Side-chain edits in a minibinder against an archaeal ribosomal protein L22

Target, 60S ribosomal protein L22 from unclassified Candidatus Bathyarchaeota: MQSLIIEISELRDRDGDQKVKDLTDFLKDRVKAKINVSGTGITLRYEEGRAPSKAYLRVLLRKFLHKAELKEQFRVISGKENTFIIKERKRVELEEE

Starting minibinder, 63 residues: QNPVELSPEKLEQYKDYRPILRRIFRYYDNGEFEKADRLERRFAEENGFSIEEVEAFFQLLGQ

The two are predicted to dock like this:
């Protein structure tokens, strides 16, 4: 079983539990994974051989931010191995990734 | 229990669509969201694909 973590504490802190639920629902429709939500993160657990690439997951997360009209407030960055972070953008620095 | 599986016919078509799918993918990955969304919608509409089918193509690309 492979797993990947999406850290969402900043998303929850700014936009509330509903946006975390919206992200979870978006992912359920698009990945073959068992999804657990905690206060700080979403854990995706994959059966062996069914894990999507990290690049695909990054694109899914960025697509979610666009569809939810959050791309101006958040960006997706890579954390430790098998981790993404939905990170709040600084108000005046929108060009850094 | 997850995204729609593609038919054998659509799996064959996938190889023809890889360049456009990669372009859409790169637009999303580069933060060019409006270009990505517009191109994705056009791709689906011009080829008669459902949203689920387009997501299945992206899942193949993401392998």
């Amino acid at each position: 079983m492979q797993s990947l973590i999406i850290e969402i504490s900043e998303l929850r802190d700014r936009d509330g539990d509903q946006k975390v639920k919206d992200l979870t629902d978006f992912l359920k429709d698009r990945v073959k994974a068992k999804i657990n939500v905690s206060g700080t993160g979403i854990t995706l657990r994959y059966e062996e051989g069914r894990a999507p690439s990290k690049a695909y997951l990054r694109v899914l997360l960025r697509k979610f931010l666009h569809k939810a009209e959050l791309k101006e407030q958040f960006r997706v960055i890579s954390g430790k191995e098998n981790t993404f972070i939905i990170k709040e953008r600084k108000r005046v620095e929108l060009e850094e990734e | 229990q997850n995204p729609v599986e593609l038919s054998p016919e659509k799996l064959e078509q996938y190889k023809d669509y890889r360049p456009i799918l990669r372009r859409i993918f790169r637009y999303y990955d580069n933060g060019e969201f409006e270009k990505a969304d517009r191109l994705e919608r056009r791709f689906a509409e011009e080829n008669g694909f459902s949203i689920e089918e387009v997501e299945a193509f992206f899942q193949l690309l993401g392998q």

The site on the target comprises helical residues K28, D29, R30, A55, Y56, V59, L60, R62, K63 and H66, along with loop residues V31, K32, S53 and K71. All structures and binding outcomes here are computed, and none is measured. Each round is compared with the best design so far, initially the starting binder, which cannot be placed on the target with confidence.

Round 1. If N2L is engineered into the binder, the target is predicted to find it an essentially unchanged partner. A hydrophobic side chain replaces an amide in the N-terminal loop, but the pose remains uncertain. The edit is not kept.

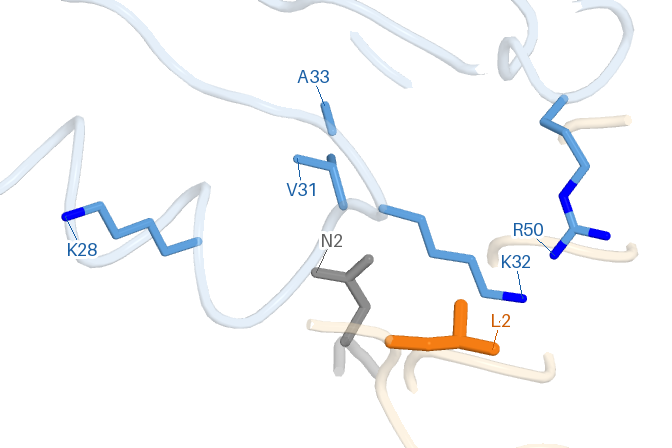
N2L near target K28, V31 and K32, with the old side chain gray, the new one orange and target residues blue. In every panel, a dashed line is a polar contact in that particular model; some don't hold up in repeat predictions, and the text doesn't count them.

Round 2. In a word, the prediction for E5L/F33Y/E40Y/Q59E is worse. These edits span the binder's N-terminal loop and helices 2 and 3. With no reliable pose, contacts cannot explain the decline.

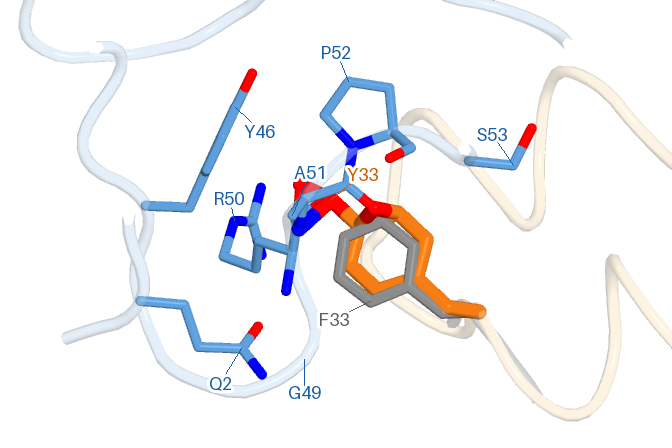
F33Y with target Y46, R50 and P52, the old binder overlaid on the new pose.

Round 3. Once E5K is in the sequence, predicted affinity is about the same. Reversing this loop charge does not settle the binder on the target, and the edit is dropped.

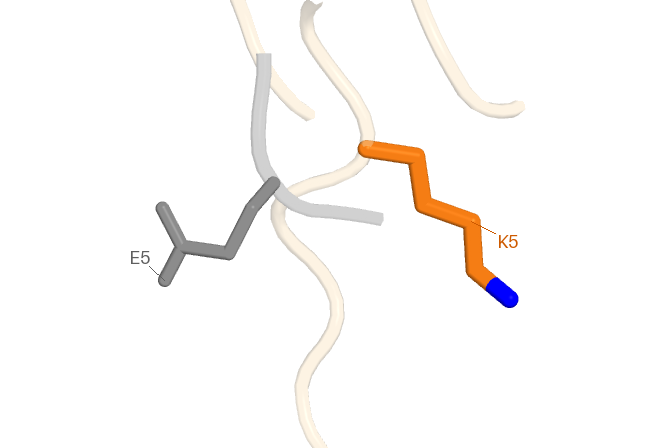
E5K, the old binder overlaid on the new pose, with no target residue close enough to draw.

Round 4. With N2Q/F25E/E34K/E40Y built in, the binder is expected to be a looser partner. Helix 1 trades an aromatic ring for an acid and helix 2 loses acidic groups, but the pose is still unresolved and no single edit can be blamed.

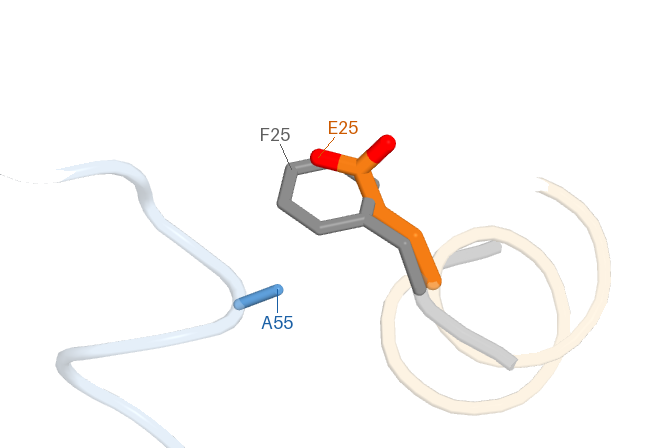
F25E with target A55, the old binder overlaid on the new pose.

Round 5. For F33N/D37N, the computed verdict is worse. Amides replace a ring and an acid on helix 2, again without a dependable pose to interpret. The starting binder remains the best design so far.

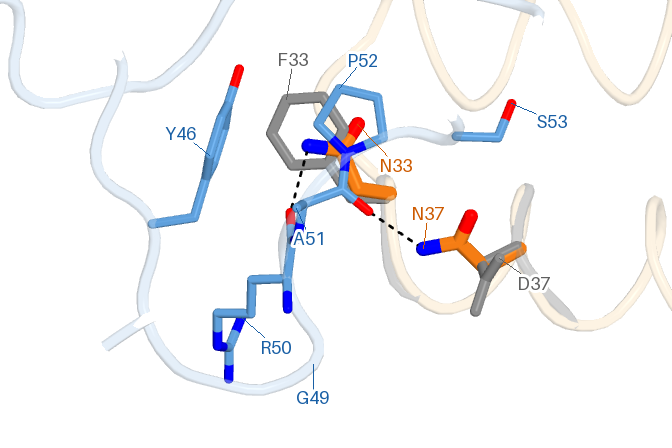
F33N/D37N with target Y46, R50 and S53, the old binder overlaid on the new pose.

Round 6. With Y28W/E55D in the sequence, predicted affinity is higher, and a defined pose emerges. Binder W28, on helix 1, lies against target V59, K63 and H66. Binder D55, on helix 3, forms salt bridges with target R30 and K63. The broad indole plausibly covers nonpolar surface while the short acid pairs with basic neighbors, although their contributions cannot be separated. Both edits are carried forward.

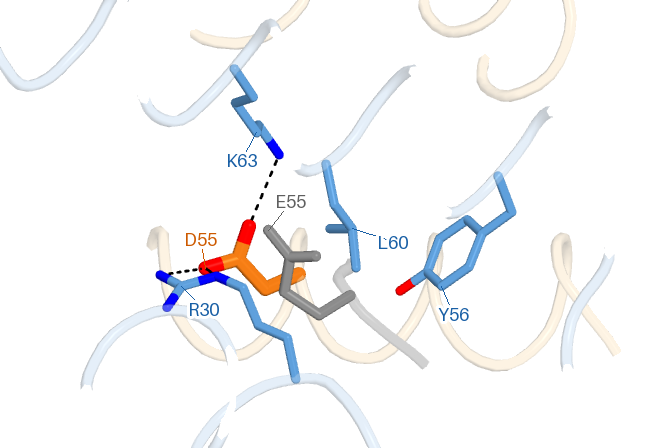
E55D with target R30, Y56, L60 and K63.

Round 7. If G62A is introduced, the target is predicted to find the binder a far tighter partner. Binder G62, in helix 3, only grazes target S53 and Y56, whereas A62 rests against Y56 and makes a backbone hydrogen bond to S53. The added methyl probably supplies packing, and alanine's helical preference may steady the backbone. The edit joins the best design so far.

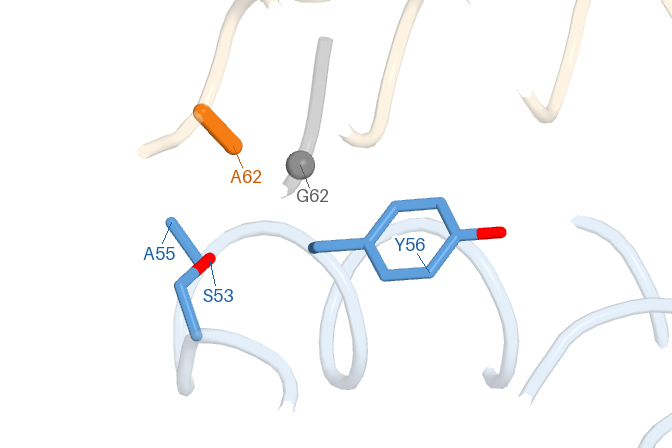
G62A with target S53, A55 and Y56.

Round 8. Summed up briefly, the prediction for I51V is far worse. Binder I51, on helix 3, lightly brushes target R30 and K63, and valine reaches only R30. Elsewhere, binder P3 loses its packing with target R30 and V31, and binder D29 with target V59. This suggests a shift across the interface, since the small local change hardly explains so large a drop.

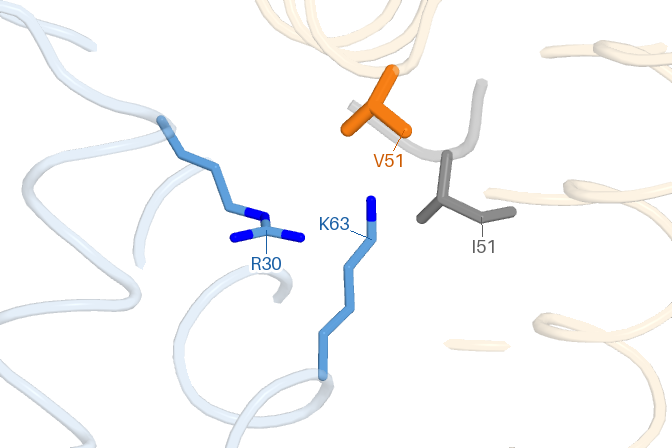
I51V with target R30 and K63.

Round 9. Once P3E/E52W is present, modelled affinity is far lower. Binder P3 lies against target R30, V31 and K32, but glutamate retains only K32. On helix 3, W52 packs against target D29 and R30 in place of the salt bridge from binder E52 to R30. Either loss could matter, and a new hydrogen bond from binder Q59 to the target R30 backbone does not compensate.

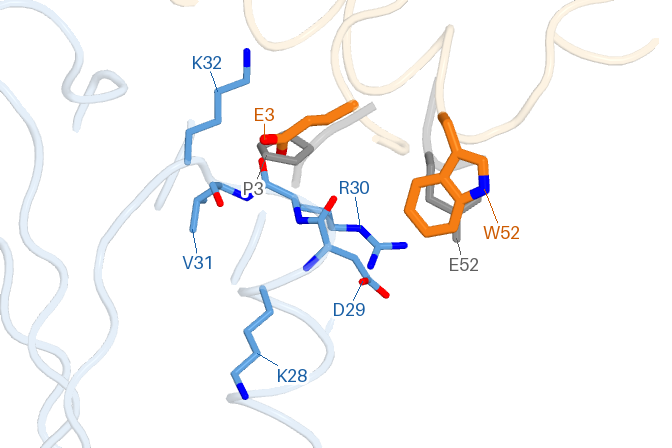
P3E/E52W with target D29, R30, V31 and K32.

Round 10. With F33Y/E34D engineered in, the binder is expected to be much the same partner. On helix 2, Y33 meets target R62, H66 and K71 as F33 does, and D34 preserves the salt bridge to K71. These conservative edits are not kept.

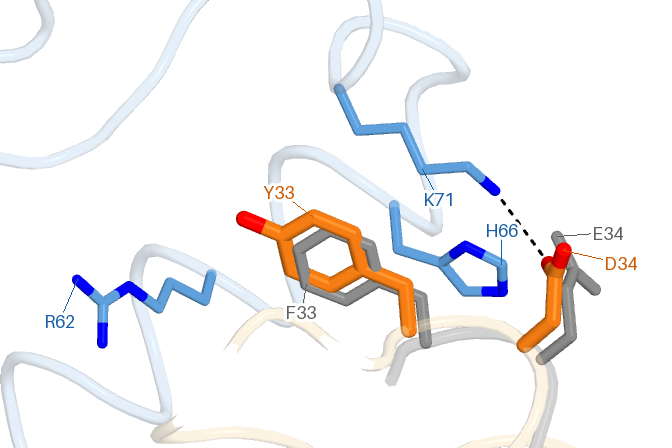
F33Y/E34D with target R62, H66 and K71.

Round 11. The computed verdict on E34D alone is far worse. The shorter acid still pairs with target K71, but the distant salt bridge between binder E52 and target R30 disappears. Comparison with round 10 suggests that Y33 offsets the shortening, though the contacts do not show how.

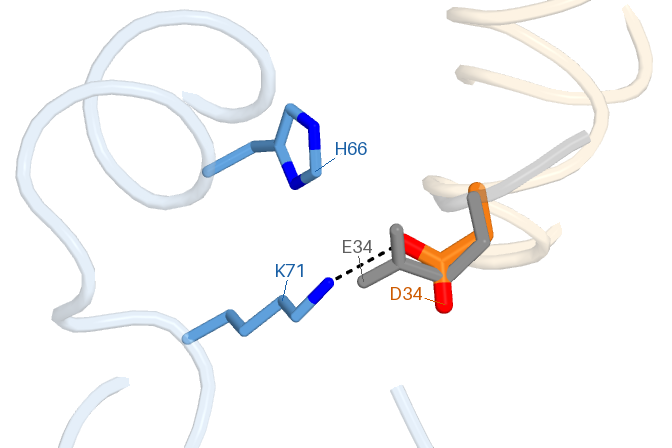
E34D with target H66 and K71.

Round 12. With E34M/I51A in the sequence, predicted affinity is roughly unchanged. Binder M34 gives up the salt bridge to target K71 and just skims H66, while A51 has only marginal contact with target R30. That salt bridge is therefore dispensable in this combination, and side-chain size at position 51 cannot by itself explain round 8. Neither edit is kept.

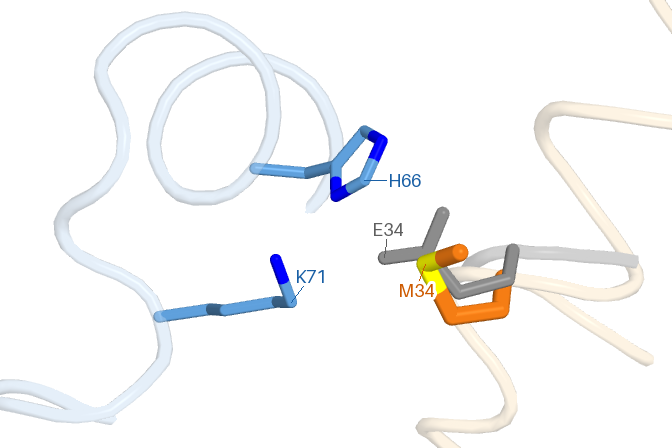
E34M with target H66 and K71.

Round 13. If P3G/F33K is introduced, the target is predicted to find the binder a far looser partner, and the pose becomes uncertain again. Glycine removes the ring that meets target R30, V31 and K32. Lysine puts a positive charge where binder F33 meets target R62, H66 and K71. Lost packing, loop flexibility and charge repulsion are all plausible causes.

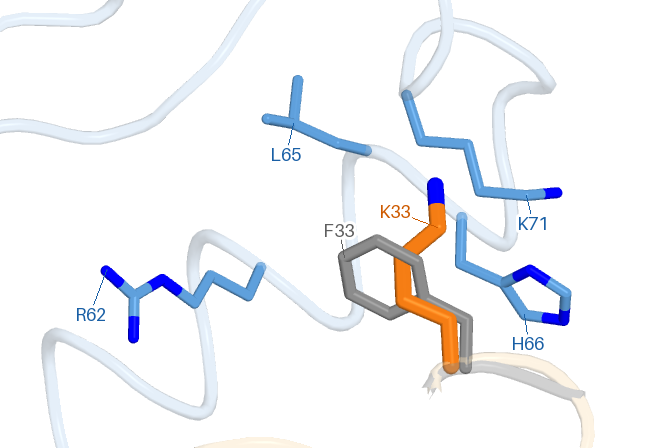
F33K with target R62, L65, H66 and K71, the variant overlaid on the earlier design's pose.

Round 14. In short, the prediction for F33W/Q59R is far worse. Binder W33 keeps the contacts of F33 and also reaches target L65, while R59, on helix 3, lies against target Y56 as Q59 does. The contacts do not explain the drop, although extra bulk or positive charge near this basic surface may be responsible.

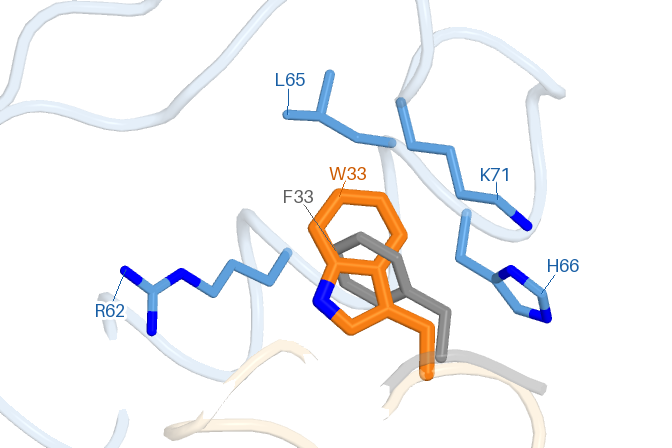
F33W with target R62, L65, H66 and K71.

Round 15. Once P3F/L11K/Y17K/D29Q is in the sequence, predicted affinity is higher. Binder F3 keeps the packing against target R30, V31 and K32, and positions 11 and 17 on helix 1 make no stable target contact before or after. Binder D29 has salt bridges to target R58 and R62, packing with V59 and a backbone hydrogen bond to R62, whereas Q29 only brushes A55, V59 and R62.

In exchange, binder V4 gains a main-chain hydrogen bond with target D29, binder W28 a backbone hydrogen bond to target R62, and binder D55 packing with target K63. The binder may be seated more favorably, but no single edit can take the credit. All four enter the best design so far.

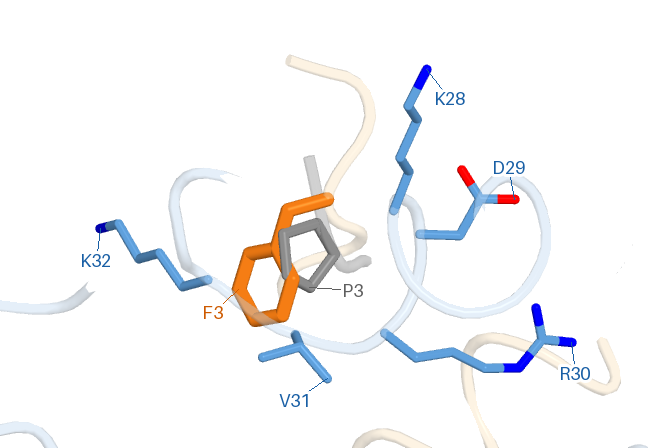
P3F with target D29, R30, V31 and K32.

Round 16. With F58L built in, the binder is expected to be a looser partner. Leucine on helix 3 still contacts target Y56, and binder D55 gains a backbone hydrogen bond to that residue. However, D55 loses its packing with target L60 and K63, and binder V4 its hydrogen bond with target D29. The aromatic ring may help hold the binder in register.

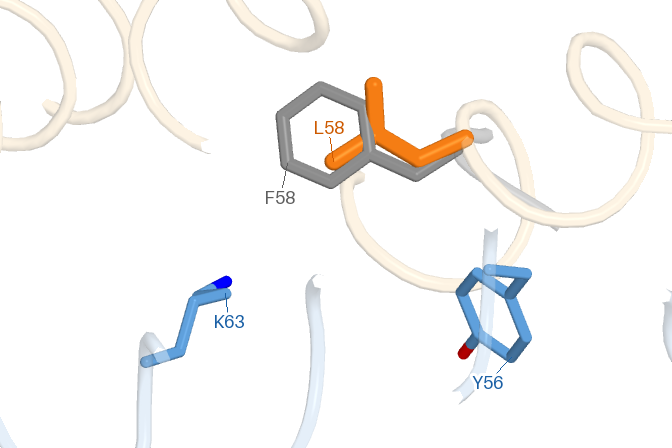
F58L with target Y56 and K63.

Round 17. For E34D/F57L, the one-word prediction is worse. Binder D34 keeps the salt bridge to target K71, and neither residue at position 57 on helix 3 contacts the target consistently. Binder D55 loses its packing with target K63, which hints at an indirect effect that cannot be assigned to either edit.

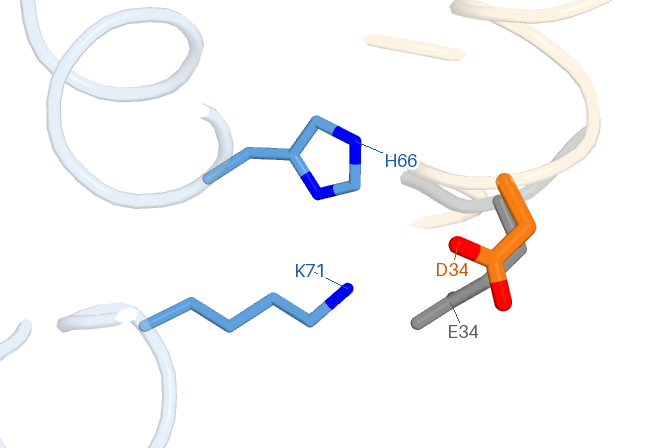
E34D with target H66 and K71.

The best design overall comes from round 15 and carries P3F/L11K/Y17K/Y28W/D29Q/E55D/G62A. It has a confidently modelled interface and is predicted to bind far better than the start.

Final sequence: QNFVELSPEKKEQYKDKRPILRRIFRYWQNGEFEKADRLERRFAEENGFSIEEVDAFFQLLAQ

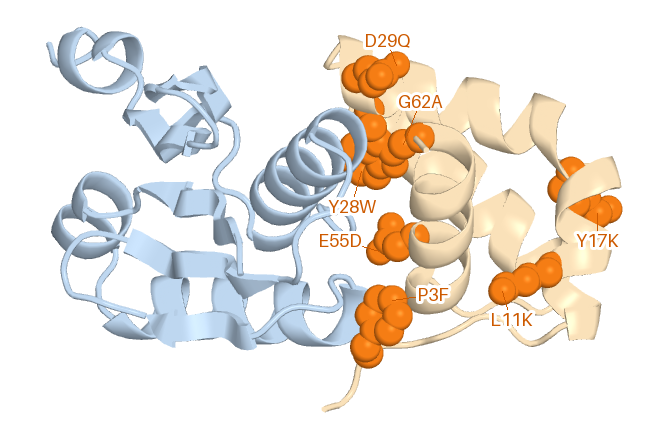
The final complex, with the target pale blue, the binder pale orange and side chains that differ from the start as orange spheres.

For this target, the predictions favor aromatic packing combined with acids facing the basic residues. Binder F25 covers target A55, Y56 and V59, and binder W28 covers target V59, K63 and H66. Binder F33 meets target R62, H66 and K71, and binder F3 meets target R30, V31 and K32. Target Y56 is further surrounded by binder F58, Q59 and A62, with the clearest single-edit support for alanine over glycine at 62 and phenylalanine over leucine at 58.

Among the acids, binder D55 bridges target R30 and K63, while binder E5, E34, E40 and E52 pair with target K32, K71, K63 and R30, respectively. Binder D37 hydrogen-bonds to target H66. Not every salt bridge is required, since the final design does without those of binder D29.

The predictions disfavor I51V, F58L and E34D as lone edits, as well as combinations that remove the ring at binder position 3 or put lysine or tryptophan at 33. Even a conservative edit that keeps its local contacts can weaken predicted binding, so each is best judged across the whole interface.